Reshaping a minibinder against a Triticinae GDSL esterase/lipase

The starting design was an 87-residue minibinder set against a GDSL esterase/lipase from Triticinae, or possibly one domain of it. All structures and binding effects described here were calculated, and none was observed in an experiment.

Target sequence: KTSLLIRGGLYITGQRKIMASSLLYLGEIGFNDYSFVAVFGNGTVGLAQSLVPHIVGAIRSVLTDAIGVGARTMVVAGMIPMGCEPELLALLPGGAGDYYDRASGCIARFNQLAQLHNRALKRMLCQLRRDHPGAAIHYADLYRLIAAV

Starting design: NDLDVSDDEVRELFKNHKYVIILGENFGPPFSNEPDKILRFSVPDGGFTVFIYENDDDDDDDDDDDDLKELIEIAKRLQRLLNEKKR

Backbone model:
């Protein structure tokens, strides 16, 4: 079974061919992590903010490994406006002042967290694109798409 | 400069690739108009759903089963790596 990996020249070549003709789409990775920390932190955004480099680093690692296996085309989605998500609105009923954005009713601080994530993500994707010029790496701005509705 | 892609451009990318591997947490298949071509599986320690979408409608290609098996192994590897790095 492990010795089947020694067919590796043909096996690895097949994997590279398949990945080179495939699209890799990464969704909104980190949503559950940020949501978990927010809920168990009673709405404290600082702990979730501290996860951003960790989450973006994980995305970088997956993309780097995918490129190493032969991926040529990747689309990475940004984080959505988390403060507008019904689950967070229901689980984190909020306080006074500017906790909610007046225009949308969304939790302002978690939309700001999503924007922080997206800035860090785009910066990393720009770096990765420069480091791997043979790969087509794209950013899908889901925040802007959903916010425009 | 051309990092950002529009929703329409993403749809064109989906159509122009034989396979699409989707890793995500709170996002179903981006284009669910062909749900019978979607493979969904979980990996160990995973709360992620992985979708593999196939655009090839050539029914007589004997290599498709082998290609899909290889793609599933790659997708599992990527999902495991993601789970590891997020811990």
């Amino acid at each position: 079974k492990t010795s089947l990996l020694i067919r590796g020249g043909l096996y690895i070549t097949g994997q590279r061919k398949i990945m080179a003709s495939s699209l890799l789409y990464l969704g909104e990775i980190g949503f559950n992590d940020y949501s978990f920390v927010a809920v168990f932190g009673n709405g404290t955004v600082g702990l979730a903010q501290s996860l951003v480099p960790h989450i973006v680093g994980a995305i970088r690692s997956v993309l780097t490994d995918a490129i190493g296996v032969g991926a040529r085309t990747m689309v990475v989605a940004g984080m959505i406006p988390m403060g507008c998500e019904p689950e967070l609105l229901a689980l984190l009923p909020g306080g006074a002042g500017d906790y909610y954005d007046r225009a949308s009713g969304c939790i302002a601080r978690f939309n700001q967290l999503a924007q922080l994530h997206n800035r860090a993500l785009k910066r990393m994707l720009c770096q990765l694109r420069r480091d791997h010029p043979g790969a087509a790496i794209h950013y899908a701005d889901l925040y802007r798409l959903i916010a425009a509705v | 400069n051309d990092l950002d892609v529009s929703d329409d451009e993403v749809r064109e990318l989906f159509k122009n690739h034989k396979y699409v591997i989707i890793l995500g947490e709170n996002f179903g298949p981006p284009f669910s108009n062909e749900p019978d071509k979607i493979l969904r599986f979980s990996v160990p320690d995973g709360g992620f759903t992985v979708f593999i979408y196939e655009n090839d409608d050539d029914d007589d290609d004997d290599d498709d089963d082998d290609d899909l098996k290889e793609l599933i192994e790659i997708a599992k590897r990527l999902q495991r790596l993601l789970n590891e790095k997020k811990r």

The binder's first strand paired with the target strand around Leu23 and Tyr25, and the following loop reached the target's Glu28 to Asn32. Its N-terminal loop lay along target Tyr139, while its second helix stretched from target Gln15 past Val62 to His54. Each round made swaps in the working design, the best one so far. Swapped residues always belong to the binder.

1. E73M replaced a second-helix glutamate that only grazed target Gln15. The prediction was essentially unchanged, and the swap was dropped. Methionine made the same marginal contact, suggesting that this position contributed little.

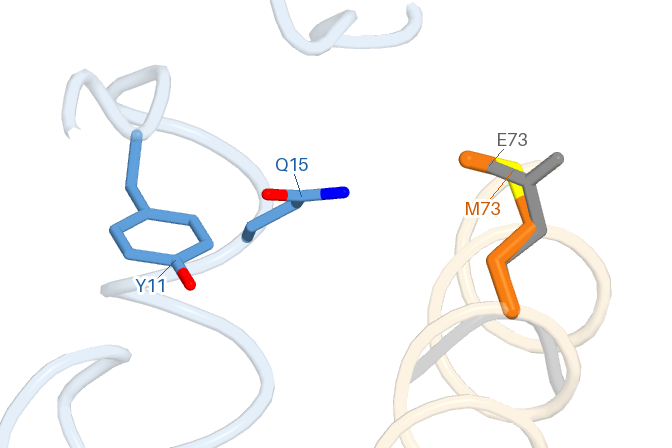
E73M near target Tyr11 and Gln15, with the old side chain gray, the new one orange and target residues blue. In every panel, a dashed line is a polar contact in that particular model; the discussion ignores those that don't recur across predictions.

2. I21Y and E70Q came together. Strand residue Ile21 had rested against target Met19 and Leu24, and helix residue Glu70 had hydrogen-bonded to target Gln15. The calculation disfavored the pair. Tyrosine kept the strand pairing but traded target Met19 for Ser22, and glutamine lost the hydrogen bond. The ring may have fitted poorly, though neither swap was tested alone.

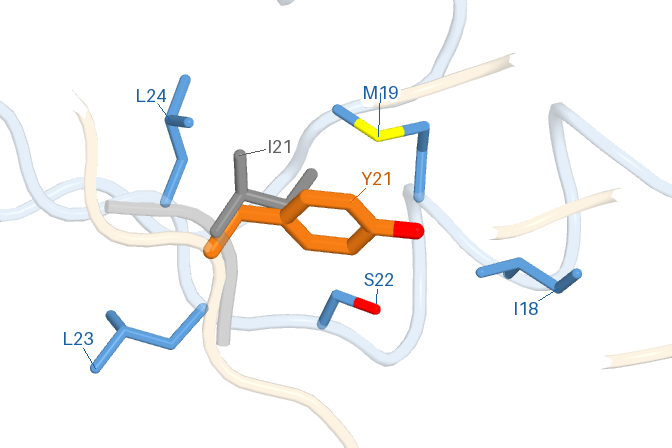
I21Y with target Met19, Ser22 and Leu24.

3. H17K changed a loop residue touching target Ser22, Leu23 and Thr73, while L78I changed a second-helix leucine nestled among target Leu24, Val62, Asp65 and Ala66. This design came out behind in the prediction. Lysine preserved histidine's contacts, but isoleucine lost Asp65 and Ala66, making it the likelier cause.

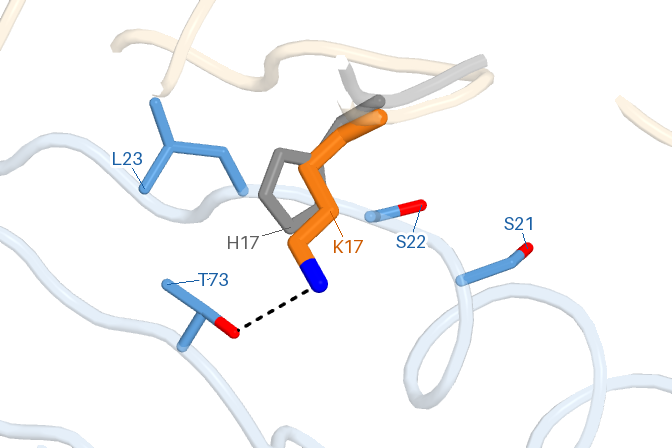
H17K with target Ser22, Leu23 and Thr73.

4. V5K was combined with L13P. Loop residue Val5 had touched target His138 and made a backbone hydrogen bond to Tyr139; first-helix Leu13 had only skimmed target Leu23, Thr73, Val75 and His138. The calculation strongly disfavored the result. Lysine found no stable partner, and binder Leu3 also lost its bond to target Tyr139. Proline lacks a backbone NH and may have distorted the helix, so either swap could have loosened this end.

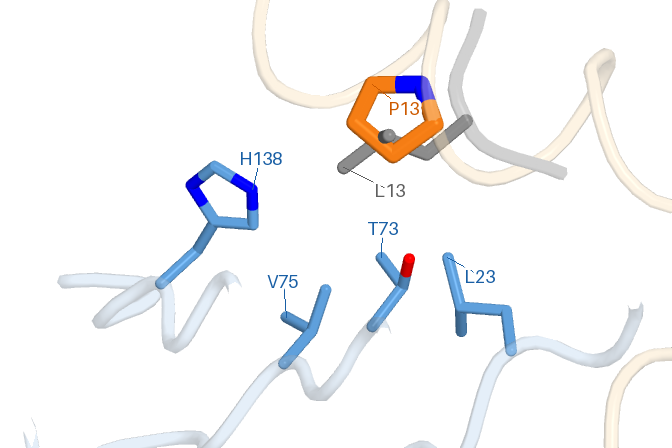
L13P with target Leu23, Thr73, Val75 and His138.

5. E70P and I74V altered the second helix, where Glu70 bonded to target Gln15 and Ile74 met target Gln15, Met19 and Val69. The prediction hardly moved, and neither was kept. Proline touched target Gly14 and Gln15, while the smaller valine lost Val69. This stretch appeared fairly tolerant.

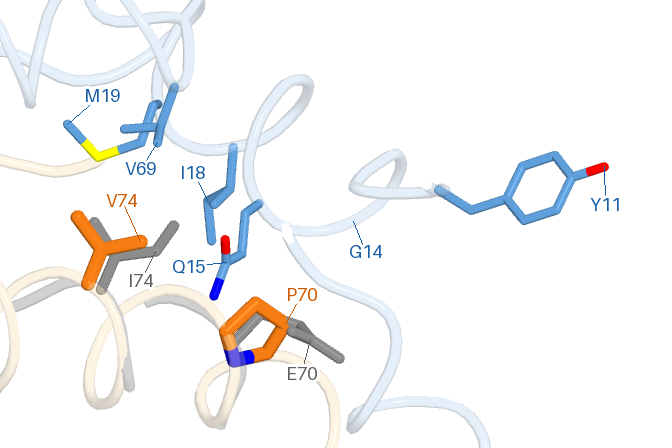
E70P and I74V with target Gly14, Gln15, Met19 and Val69.

6. D67M replaced a second-helix residue lying against target Ile18, and L78I again replaced the leucine between target Leu24 and Ala66. The pair came out behind in the prediction. Methionine still met Ile18, but isoleucine retained only target Val62, and binder Arg77 lost its salt bridge to target Asp65. Isoleucine branches closer to the backbone than leucine, which probably suited this site less well.

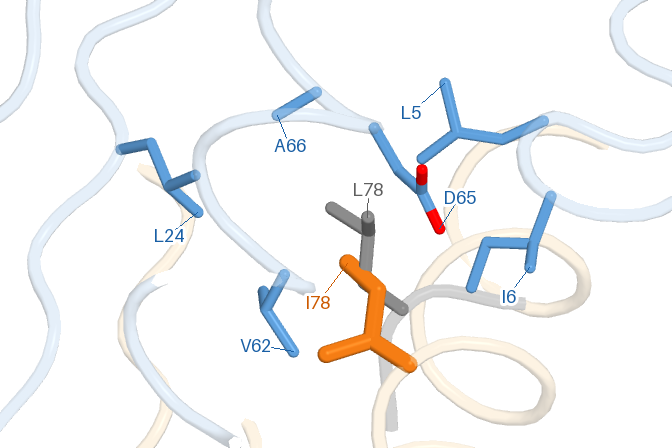
L78I with target Leu24, Val62, Asp65 and Ala66.

7. L82V shortened a second-helix side chain that touched target Ile29, Ala58 and Val62. It was disfavored by the calculation. Valine missed Ala58, and the links from binder Arg77 to target Asp65 and binder Arg87 to target His54 disappeared. Leucine's reach seemed to help seat the helix.

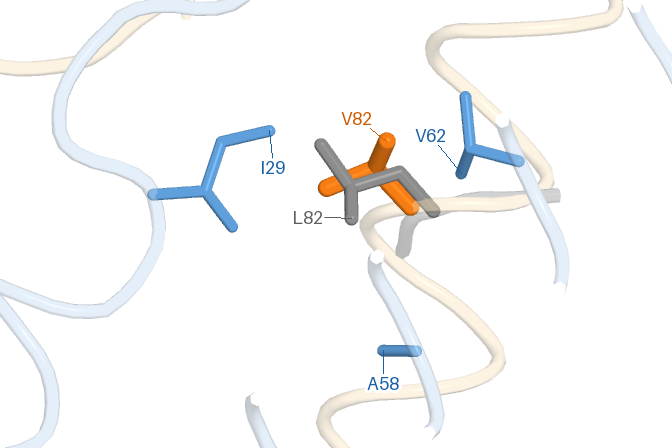
L82V with target Ile29, Ala58 and Val62.

8. L82Q put a polar side chain against the same target trio of Ile29, Ala58 and Val62. The prediction placed it behind the working design. Glutamine held only Val62, probably because an amide suits this greasy patch poorly. With round 7, this suggested a need for both length and hydrophobicity.

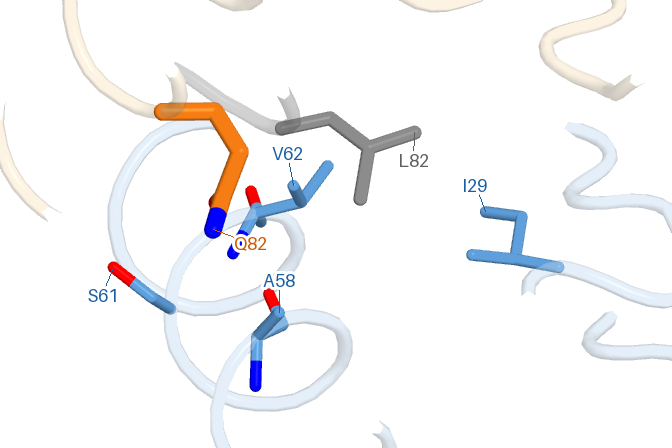
L82Q with target Ile29, Ala58, Ser61 and Val62.

9. L3V and E25D shortened two loop residues. Leu3 had touched target Lys122, Leu125, Arg129, His138 and Tyr139; Glu25 had hydrogen-bonded to the target backbone from Gly30 to Asn32, close to the like-charged Asp33. The calculation was indifferent, so both were set aside. Valine kept Arg129 and the Tyr139 backbone bond, while aspartate kept glutamate's hydrogen bonds and charge. The lost packing carried no evident cost.

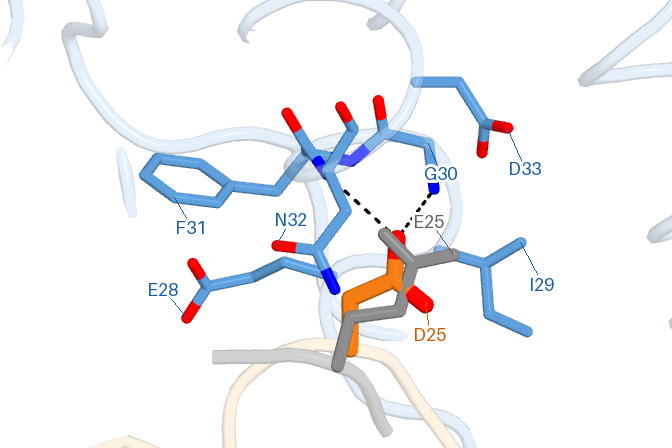
E25D with target Gly30, Phe31, Asn32 and Asp33.

10. E70L and E73K replaced the two helix glutamates near target Gln15, the first bonded to it and the second scarcely in contact. They came out level in the prediction and were not retained. Leucine met target Tyr11 and Ile18, and lysine hydrogen-bonded to Tyr11, perhaps only offsetting the lost bond.

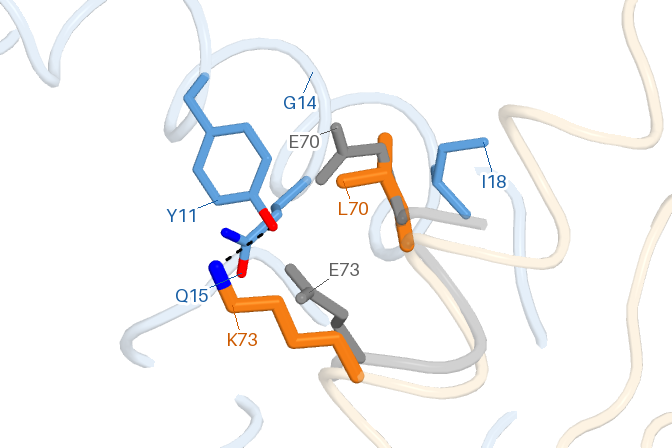
E70L and E73K with target Tyr11, Gln15 and Ile18.

11. D7S changed a first-helix aspartate that brushed target Leu145. The calculation showed no real preference, and aspartate stayed. Serine was just as peripheral, which probably explained the tie.

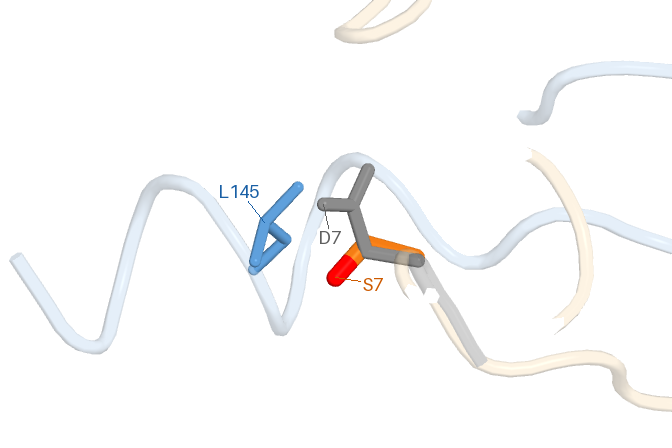
D7S beside target Leu145.

12. E25H and E70I removed the glutamate bonded to the target's Gly30 to Asn32 backbone and the one bonded to target Gln15. The calculation favored the pair, and both entered the working design. Histidine hydrogen-bonded to target Glu28, as did the backbones of binder Gly24 and Asn26. Isoleucine lay against target Tyr11, Gln15 and Ile18. Relief of repulsion near target Asp33, a reseated loop and added nonpolar contact were all plausible reasons, but the swaps' shares could not be separated.

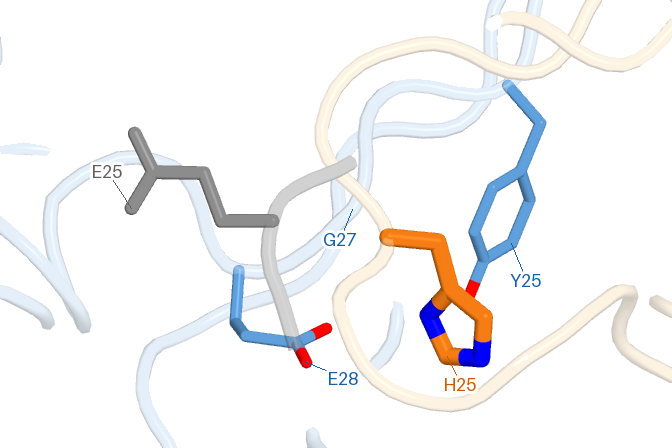
E25H with target Tyr25, Gly27 and Glu28, the old binder overlaid on the new pose.

13. F48M changed a third-strand residue with no lasting target contact, and L78V shortened the leucine touching target Leu24, Val62, Asp65 and Ala66. The design came out far behind in the prediction. Valine reached only Val62, and binder Arg77 again lost its salt bridge. This matched the isoleucine rounds, although methionine, still away from the target, might also have disturbed the binder's fold.

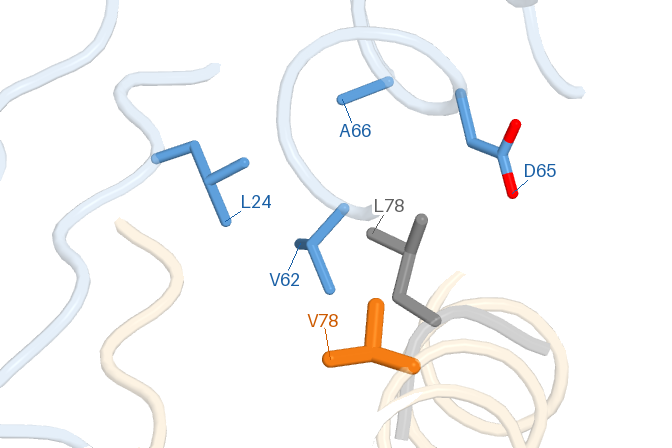
L78V with target Leu24, Val62, Asp65 and Ala66.

14. V5S replaced the loop valine that touched target His138 and paired with the Tyr139 backbone. It came out ahead in the prediction and was carried forward. Serine kept that pairing and added a hydrogen bond to His138, while binder Pro30 gained target Leu142 and Leu145. A small hydroxyl seemed to suit the histidine, even though binder Asp2 lost its salt bridge to target Arg129.

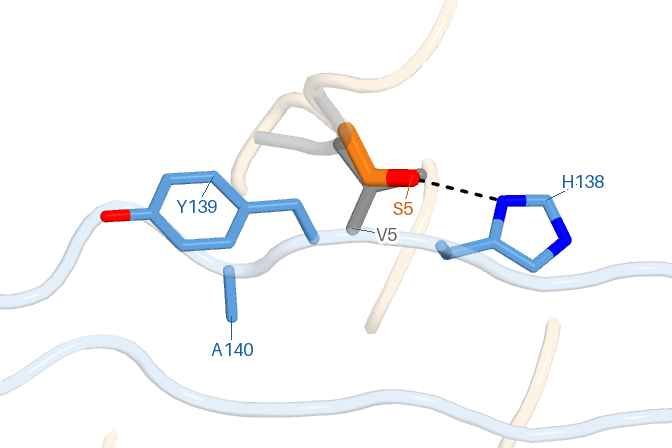
V5S with target His138, Tyr139 and Ala140.

15. D2K reversed the charge of an N-terminal residue now only fleetingly near target Arg129. The swap was disfavored by the calculation. Lysine made a hydrogen bond involving backbone with Arg129, but binder Pro30 lost target Leu142 and Leu145. A positive charge beside arginine may have shifted the fit.

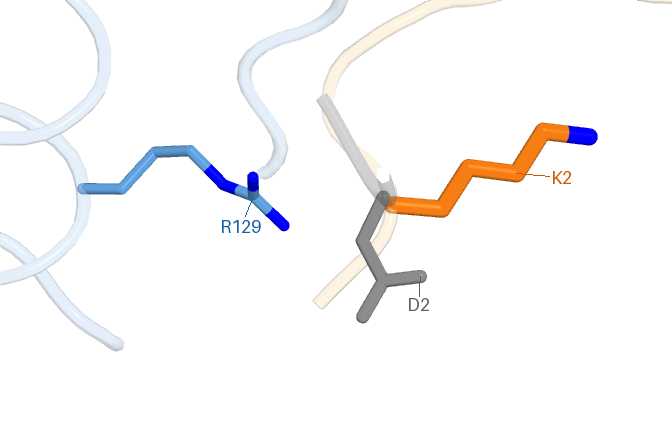
D2K beside target Arg129.

16. H17F replaced the loop histidine against target Ser22, Leu23 and Thr73, and K86L removed a second-helix lysine linked to target Asp33 by a salt bridge and to His54 through backbone. The prediction was a draw, and neither was adopted. Phenylalanine added target Ser21, and leucine met target Ile29, Ile55 and Ala58. These gains may have balanced the lost polar links and a loosening of binder Leu3.

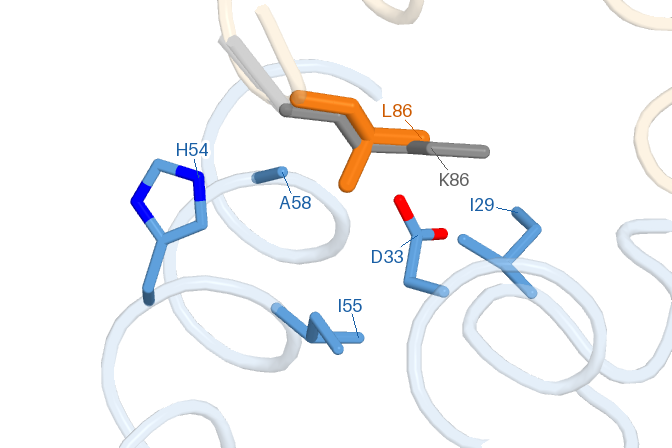
K86L with target Ile29, Asp33, His54, Ile55 and Ala58.

17. D4V replaced a loop aspartate that formed a salt bridge with target Lys122 while sitting near target Asp141. The variant fell behind in the prediction. Valine only skimmed target Tyr139, and binder Leu3 lost target Lys122, Leu125 and Arg129. The bridge was apparently worth more than relief from the neighboring negative charge.

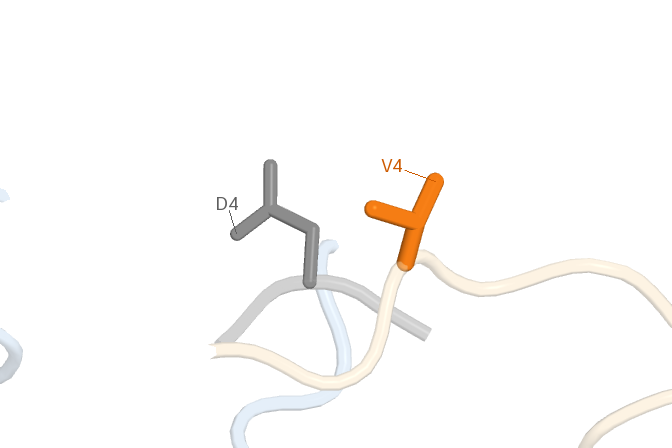
D4V, the old binder overlaid on the new pose, with no target residue close enough to draw.

18. L81K changed a second-helix leucine against target Val62 and Asp65, while K86L again removed the lysine linked to target Asp33 and His54. The calculation disfavored this combination. Leu86 repeated its round 16 contacts. Lys81 lost Val62 and formed a salt bridge with Asp65, while binder Arg77 lost its own, and binder Pro30 left its target leucines. The lysine may simply have displaced an existing partner, though it was never tested alone.

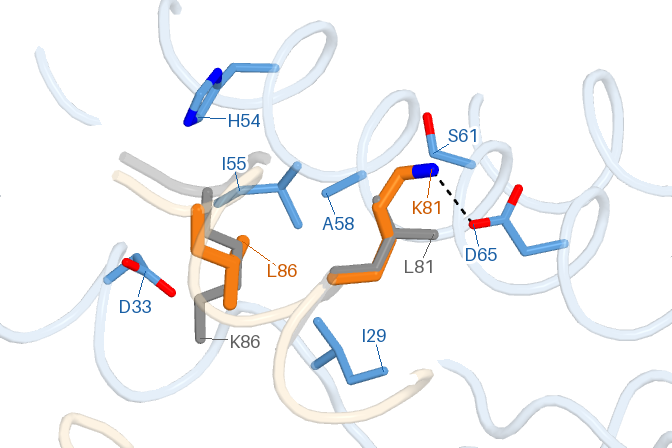
K86L and L81K with target Ile29, Asp33, Ile55, Ala58 and Asp65.

19. F31L replaced a binder loop phenylalanine resting on target Ala140 and Leu142. It came out behind in the prediction. Leucine made no lasting contact, and binder Pro30 lost target Leu142 and Leu145. The larger ring probably held this loop against the hydrophobic patch.

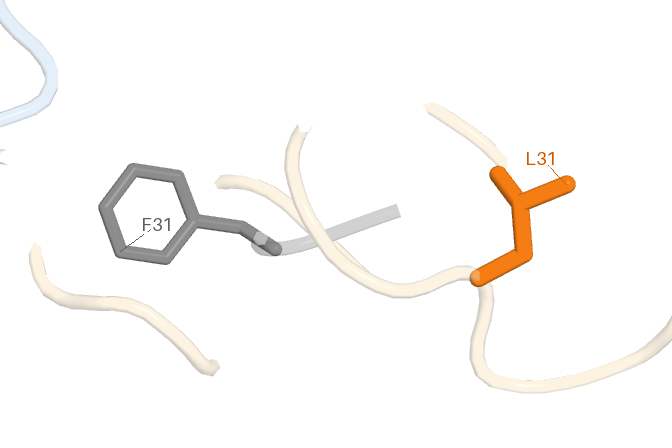
F31L, the old binder overlaid on the new pose, with no target residue close enough to draw.

The best design overall was that of round 14, carrying V5S, E25H and E70I. It was favored over the start, and its interface was predicted with confidence.

Final design: NDLDSSDDEVRELFKNHKYVIILGHNFGPPFSNEPDKILRFSVPDGGFTVFIYENDDDDDDDDDDDDLKILIEIAKRLQRLLNEKKR

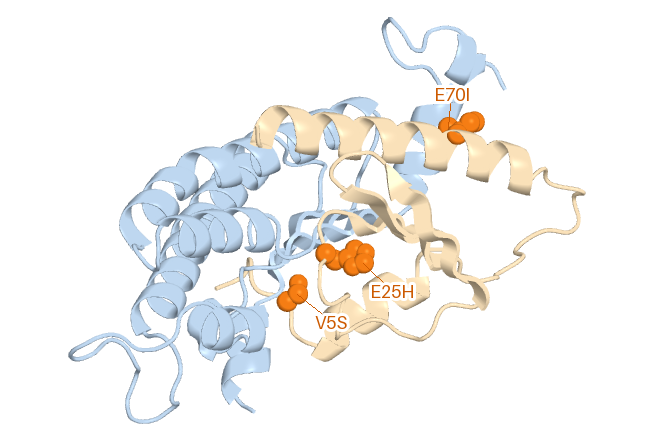
The final complex, with the target pale blue, the binder pale orange and the side chains that differ from the start as orange spheres.

For this target, the predictions favored keeping the binder's first strand paired with target Leu23 to Gly27, with Ile21 facing Met19 and Leu24. Along the second helix, they favored leucine at binder positions 78 and 82 around target Val62, with Arg77 bridging to target Asp65. In the binder's loops, they favored aspartate at 4 for target Lys122, a small hydrogen-bonding serine at 5 for target His138, and Pro30 and aromatic Phe31 against target Leu142. Histidine at 25 and isoleucine at 70 were favored as a pair, while binder positions 7 and 73 made little difference.

The predictions argued against a shorter or polar residue at binder position 82, lysine at 2, and valine at 4 or leucine at 31. Less certainly, since these came only in pairs, they also discouraged isoleucine or valine at 78, tyrosine at 21, lysine at 5 or 81, and proline at 13.